The target is a phage tail collar domain-containing protein from Paenibacillus.

Target sequence: MNKPYLGEIRKFTGESAPAGWVFCNGQELSVEQYQSLYAVIGAAYGGDGVNTFKVPELPQVKCFRTRENTAVQQQFMIATEGLVHEWNELRLT

Starting nanobody, numbered sequentially: QVQLQESGGGLVQAGGSLRLSCAASGRTSSIKFGGWFRQAPGKEREFVAAVKLSSGSTYYADSVKGRFTISRDNAKNTVFLQMNSLKPEDTAVYYCAGREIPTFSREEEIYAYWGKGTQVTVSS

All structures and binding effects described here are computed predictions, not experimental findings.

## Design 1: Ser57Tyr

Relative to the starting nanobody, the initial template, Ser57Tyr is predicted to be about equivalent. In CDR2, Ser57 contacts target Glu86 and Trp87, with a backbone hydrogen bond to the latter. Tyrosine keeps only the packing against Trp87, suggesting that the other interactions are dispensable. The template is unchanged.

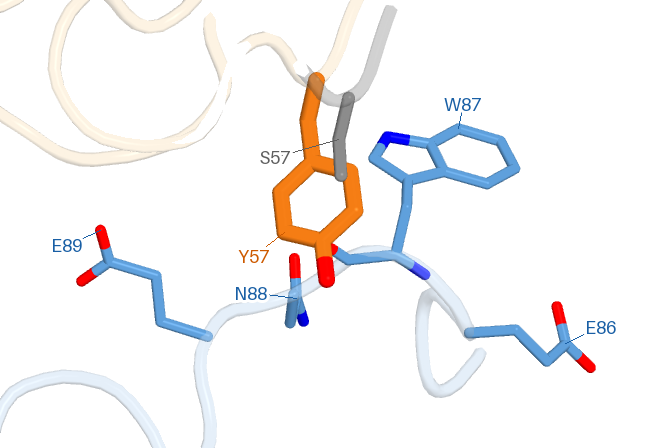
Ser57Tyr, with the old side chain in gray, the new in orange, and target Glu86, Trp87, Asn88 and Glu89 in blue. These views use one predicted model apiece and draw its polar contacts as dashes; the text goes by what most predictions agree on, which may be fewer bonds.

## Design 2: Ile101Val and Glu107Trp

Following Ile101Val and Glu107Trp, both in CDR3, predicted binding is much weaker. Ile101 only grazes the target, whereas Glu107 forms a salt bridge with target Lys11 and hydrogen-bonds to its backbone. Losing these interactions is a plausible cause, but the variant cannot be placed reliably and neither replacement is tested alone.

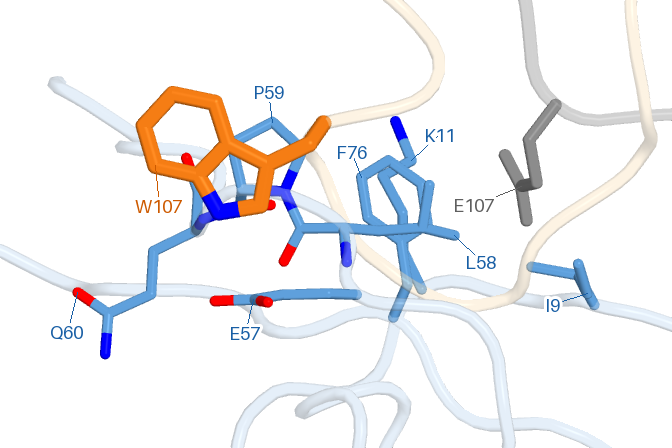
Glu107Trp laid onto the template's pose, near target Ile9, Lys11, Leu58 and Phe76.

## Design 3: Ser105Arg

In the model, Ser105Arg appears to compromise binding severely. Ser105 in CDR3 lies against target Ile9 and hydrogen-bonds to its backbone. No dependable pose emerges for the variant, but arginine is probably too long to fit so near the target's main chain.

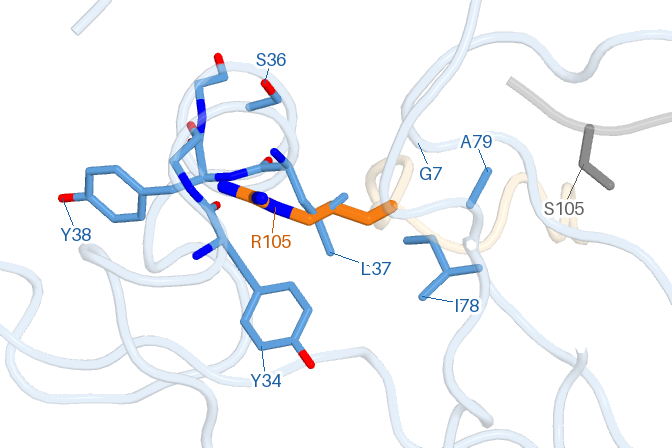
Ser105Arg laid onto the template's pose, near target Gly7, Tyr34, Tyr38 and Ile78.

## Design 4: Ser57Glu

The Ser57Glu variant is expected to bind more strongly and becomes the template. Glutamate rests against target His85, replacing serine's contacts with Glu86 and Trp87. Binder Phe33 and Phe104 also lose contact with Trp87. The His85 interaction may help, but the contacts do not clearly explain the gain.

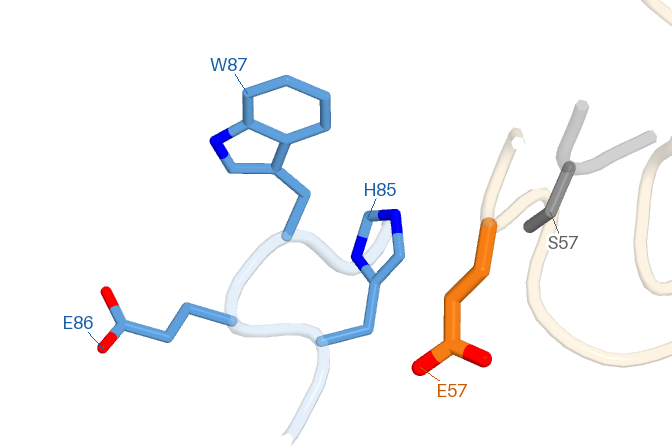
Ser57Glu with target His85, Glu86 and Trp87.

## Design 5: Pro102Val

In a word, the prediction for Pro102Val is better. Both residues at this CDR3 position meet target Ile41 and Tyr45, but valine adds a backbone hydrogen bond to Tyr45. Removing the proline ring frees an amide and relaxes the backbone, which may permit that bond. Val102 joins Glu57 in the template.

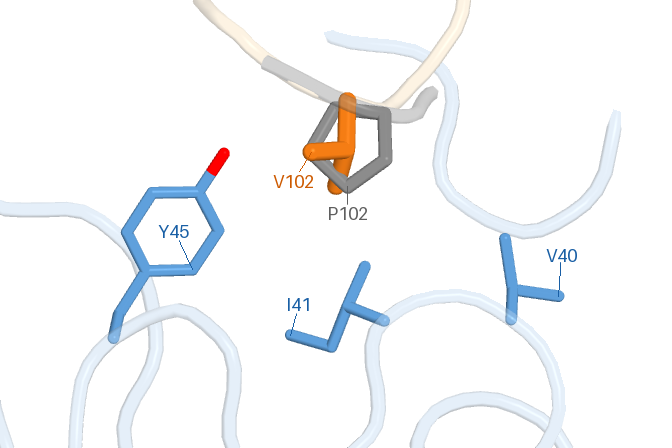
Pro102Val with target Val40, Ile41 and Tyr45.

## Design 6: Thr103Val

Against the new template, Thr103Val is computed to be far worse. Thr103 in CDR3 hydrogen-bonds to the backbone of target Gly7. Valine, similar in shape, touches Gly7 and Ile9 but lacks the hydroxyl, so the lost bond is the likely cause. Neighboring binder residues Ile101 and Val102 also lose contact with target Tyr45 and Ile41, respectively.

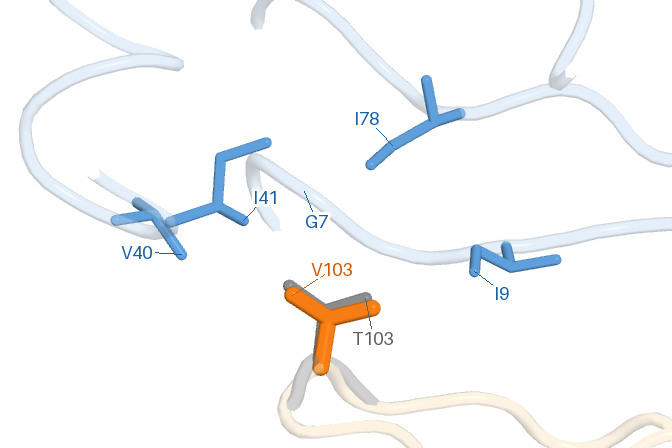
Thr103Val with target Gly7, Ile9, Val40, Ile41 and Ile78.

## Design 7: Glu57Ser and Arg106Tyr

After Glu57Ser and Arg106Tyr, modelled binding is much weaker. In the current template, Glu57 contacts target His85 and Trp87 and hydrogen-bonds to Asn88; serine retains only Trp87. In CDR3, Arg106 forms a salt bridge with target Glu8, which tyrosine merely brushes. Either loss could contribute, and the pair is not kept.

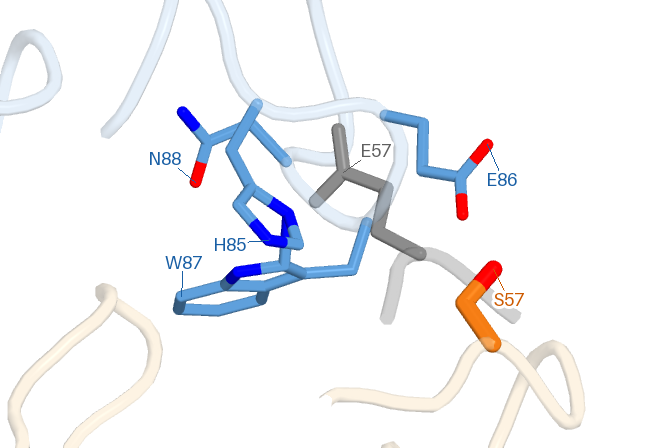
Glu57Ser with target His85, Glu86, Trp87 and Asn88.

## Design 8: Lys52Arg and Arg106Trp

By prediction, Lys52Arg with Arg106Trp appears to impair binding greatly. Lys52 in CDR2 scarcely reaches target Val40, while Arg106 pairs with target Glu8. Tryptophan removes that charge and adds bulk, but without a reliable pose or separate tests, the cause remains open.

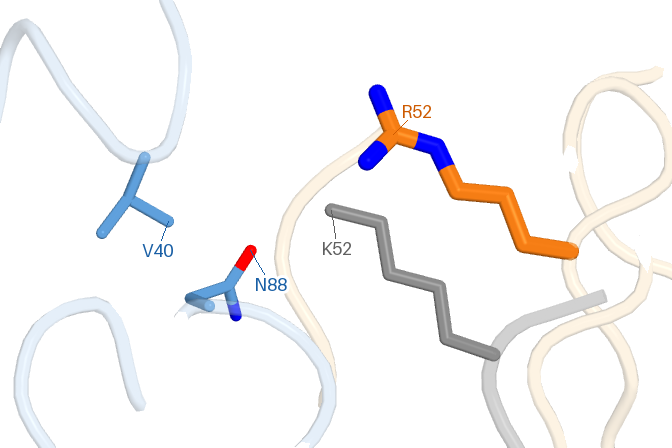
Lys52Arg with target Val40 and Asn88.

## Design 9: Ile101Tyr and Phe104Leu

The variant carrying Ile101Tyr and Phe104Leu is expected to bind far less strongly. In the template, Ile101 touches target Tyr45, and Phe104 lies against target Tyr5 and Glu8 while its backbone pairs with that of Ile9. The variant's placement is uncertain; tyrosine may crowd its site, or leucine may cover less surface than the aromatic ring.

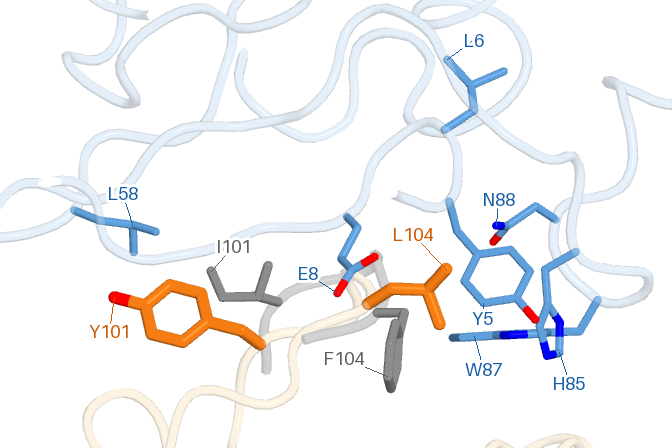
Phe104Leu and Ile101Tyr with target residues including Tyr5, Glu8, Leu58 and Trp87.

## Design 10: Arg106His

The predicted verdict on Arg106His is, in short, worse. The salt bridge to target Glu8 becomes a hydrogen bond, and binder Ser55 loses contact with target Trp87. Shorter and mostly uncharged, histidine is probably a poorer partner for the carboxylate.

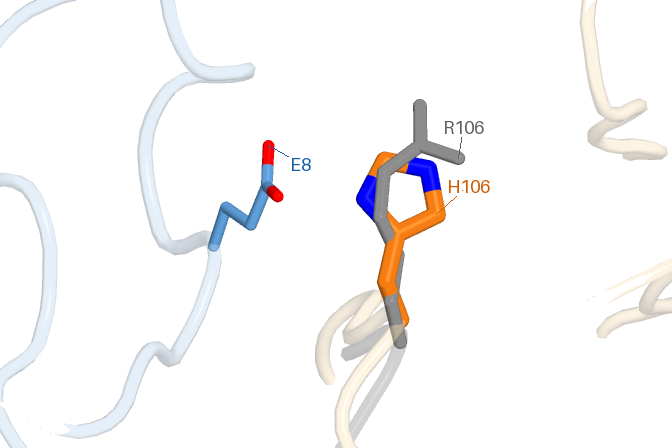
Arg106His with target Glu8.

## Design 11: Lys52Tyr and Glu109Asp

Compared with the template, Lys52Tyr with Glu109Asp is predicted to be far worse. Lys52 is peripheral, but Glu109 in CDR3 forms a salt bridge with target Lys11 and leans on Phe76. Aspartate may fall short of these partners, although the complex is not confidently modelled and the tyrosine could also be responsible.

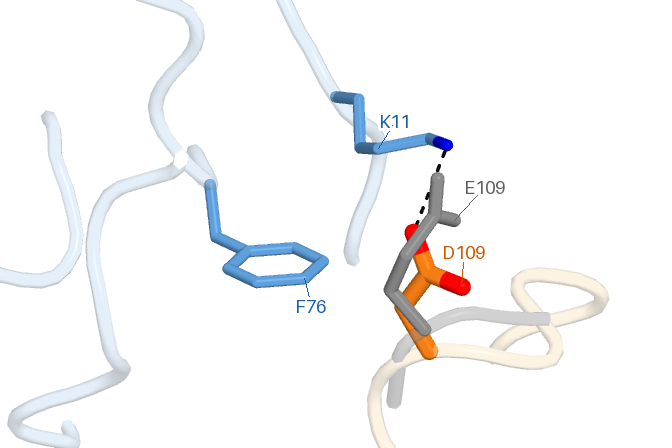
Glu109Asp with target Lys11 and Phe76.

## Design 12: Phe104Leu and Ser105Leu

Following Phe104Leu and Ser105Leu, computed binding is much weaker. Both original residues hydrogen-bond to the backbone of target Ile9, and the variant has no trustworthy pose. Loss of the phenyl ring, loss of the serine hydroxyl or crowding against the target strand could each contribute.

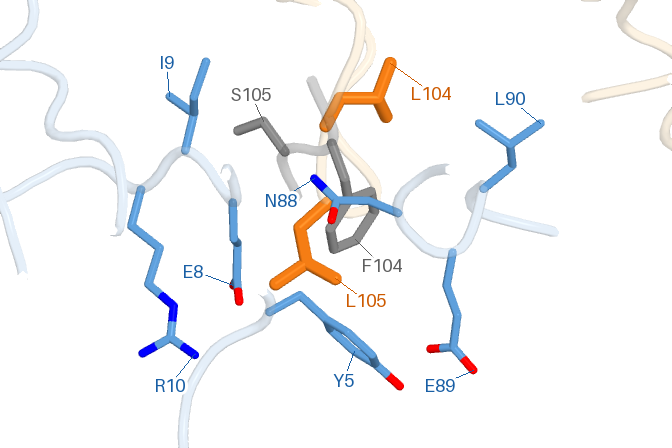
Phe104Leu and Ser105Leu with target residues including Tyr5, Glu8, Ile9 and Arg10.

## Design 13: Ile110Glu

According to the model, Ile110Glu appears to weaken binding. Ile110 in CDR3 sits against target Ile9 and Phe76. Glutamate keeps these contacts, but a charge probably suits this nonpolar patch poorly. Binder Arg106 also comes close to target Arg10, a potentially repulsive arrangement.

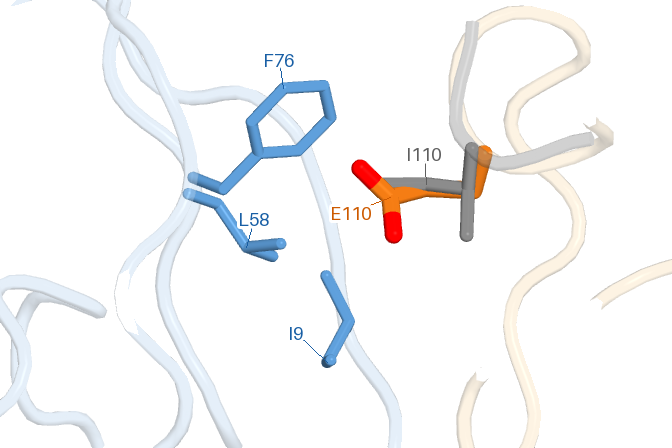
Ile110Glu with target Ile9, Leu58 and Phe76.

## Design 14: Arg99His and Arg106Tyr

The variant with Arg99His and Arg106Tyr is expected to bind far more strongly, and both replacements enter the template. Position 106 exchanges its salt bridge to target Glu8 for packing and a hydrogen bond with target Arg10. Binder Ile101 shifts from target Tyr45 to Ile9. Position 99 in CDR3 makes no persistent target contact before or after, so any effect there is presumably indirect. Tyrosine cannot take sole credit, particularly as it also occurs in the much poorer design 7.

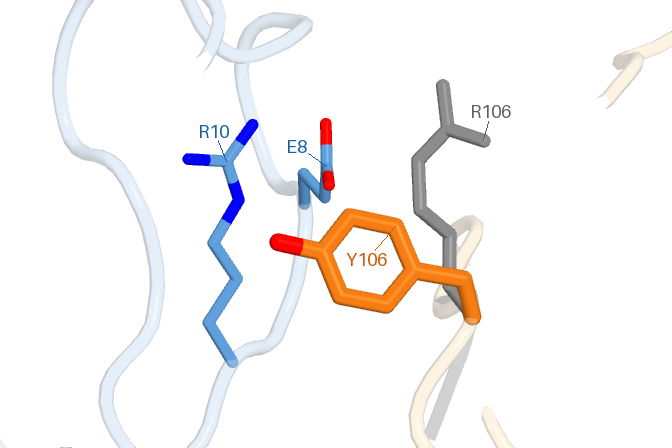
Arg106Tyr with target Glu8 and Arg10.

## Design 15: Ile110Tyr

Put briefly, the prediction for Ile110Tyr is far worse. Tyrosine retains the contacts with target Ile9 and Phe76 and reaches Leu58, but binder Tyr106 loses its hydrogen bond to target Arg10, and binder Ile101 returns from Ile9 to Tyr45. The larger ring may displace the rest of CDR3.

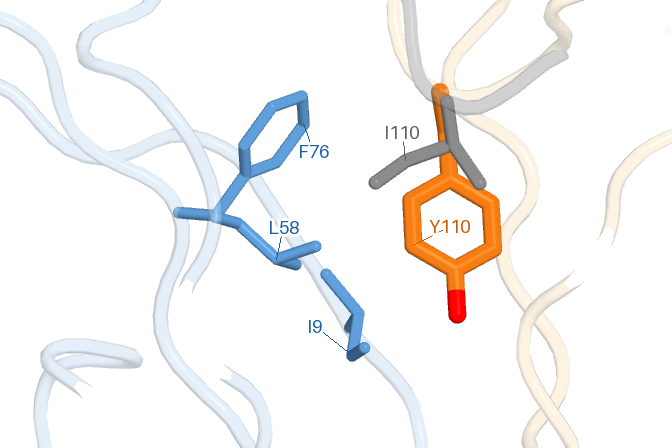
Ile110Tyr with target Ile9, Leu58 and Phe76.

## Design 16: Ile110Val

Relative to the template, Ile110Val is computed to be about equivalent. Valine stays against target Phe76 but loses Ile9, while binder Ile101 gains contact with target Pro56. A smaller aliphatic side chain thus seems tolerated. The template keeps Ile110.

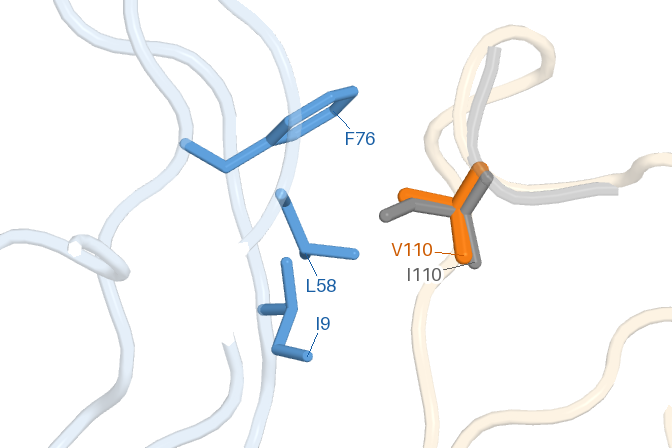
Ile110Val with target Ile9, Leu58 and Phe76.

## Design 17: Glu107Asp

After Glu107Asp, the nanobody is predicted to bind more weakly. Aspartate preserves the salt bridge to target Lys11 but loses the hydrogen bond to its backbone and the contact with Arg10. Binder Tyr106 also loses its hydrogen bond to Arg10. Glutamate's reach therefore appears to matter, with charge alone insufficient.

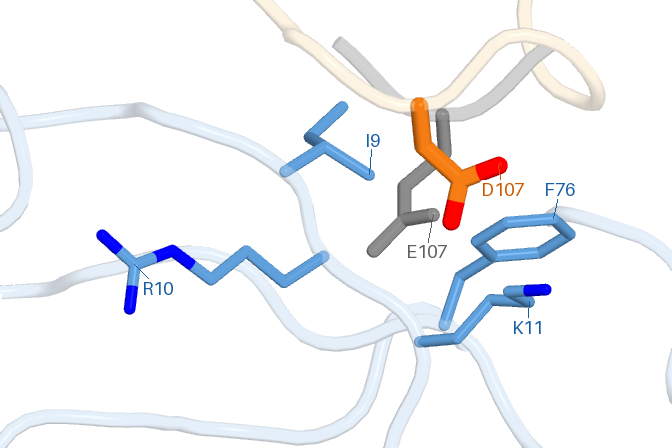
Glu107Asp with target Ile9, Arg10, Lys11 and Phe76.

## What the predictions favor

The best overall is design 14, which carries Ser57Glu, Arg99His, Pro102Val and Arg106Tyr. Its interface is confidently modelled, and it is predicted to bind far better than the starting nanobody.

Final sequence: QVQLQESGGGLVQAGGSLRLSCAASGRTSSIKFGGWFRQAPGKEREFVAAVKLSSGETYYADSVKGRFTISRDNAKNTVFLQMNSLKPEDTAVYYCAGHEIVTFSYEEEIYAYWGKGTQVTVSS

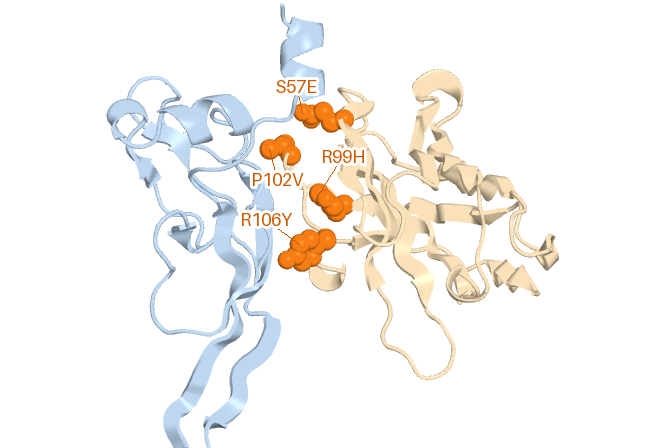
The final complex, with the target in pale blue, the binder in pale orange and side chains that differ from the start as orange spheres.

CDR3 carries most of the modelled interface, running along the target strand from Gly7 to Lys11. The predictions favor small hydroxyl-bearing side chains at binder positions 103 and 105, which bond to that strand's backbone, and valine over proline at 102, against target Ile41 and Tyr45. They favor glutamate at 107, long enough to engage both the charge and the backbone of target Lys11, and isoleucine or valine at 110, against target Phe76. Binder Phe104 and Glu109 also seem worth keeping, although they are replaced only alongside other residues. Tyr106, facing target Arg10, is favored together with His99. In CDR2, glutamate is preferred at 57, beside target His85 and Asn88.

The predictions argue against removing the hydroxyl at 103, adding bulk at 105, placing histidine at 106, shortening Glu107, or putting an acidic or large aromatic side chain at 110.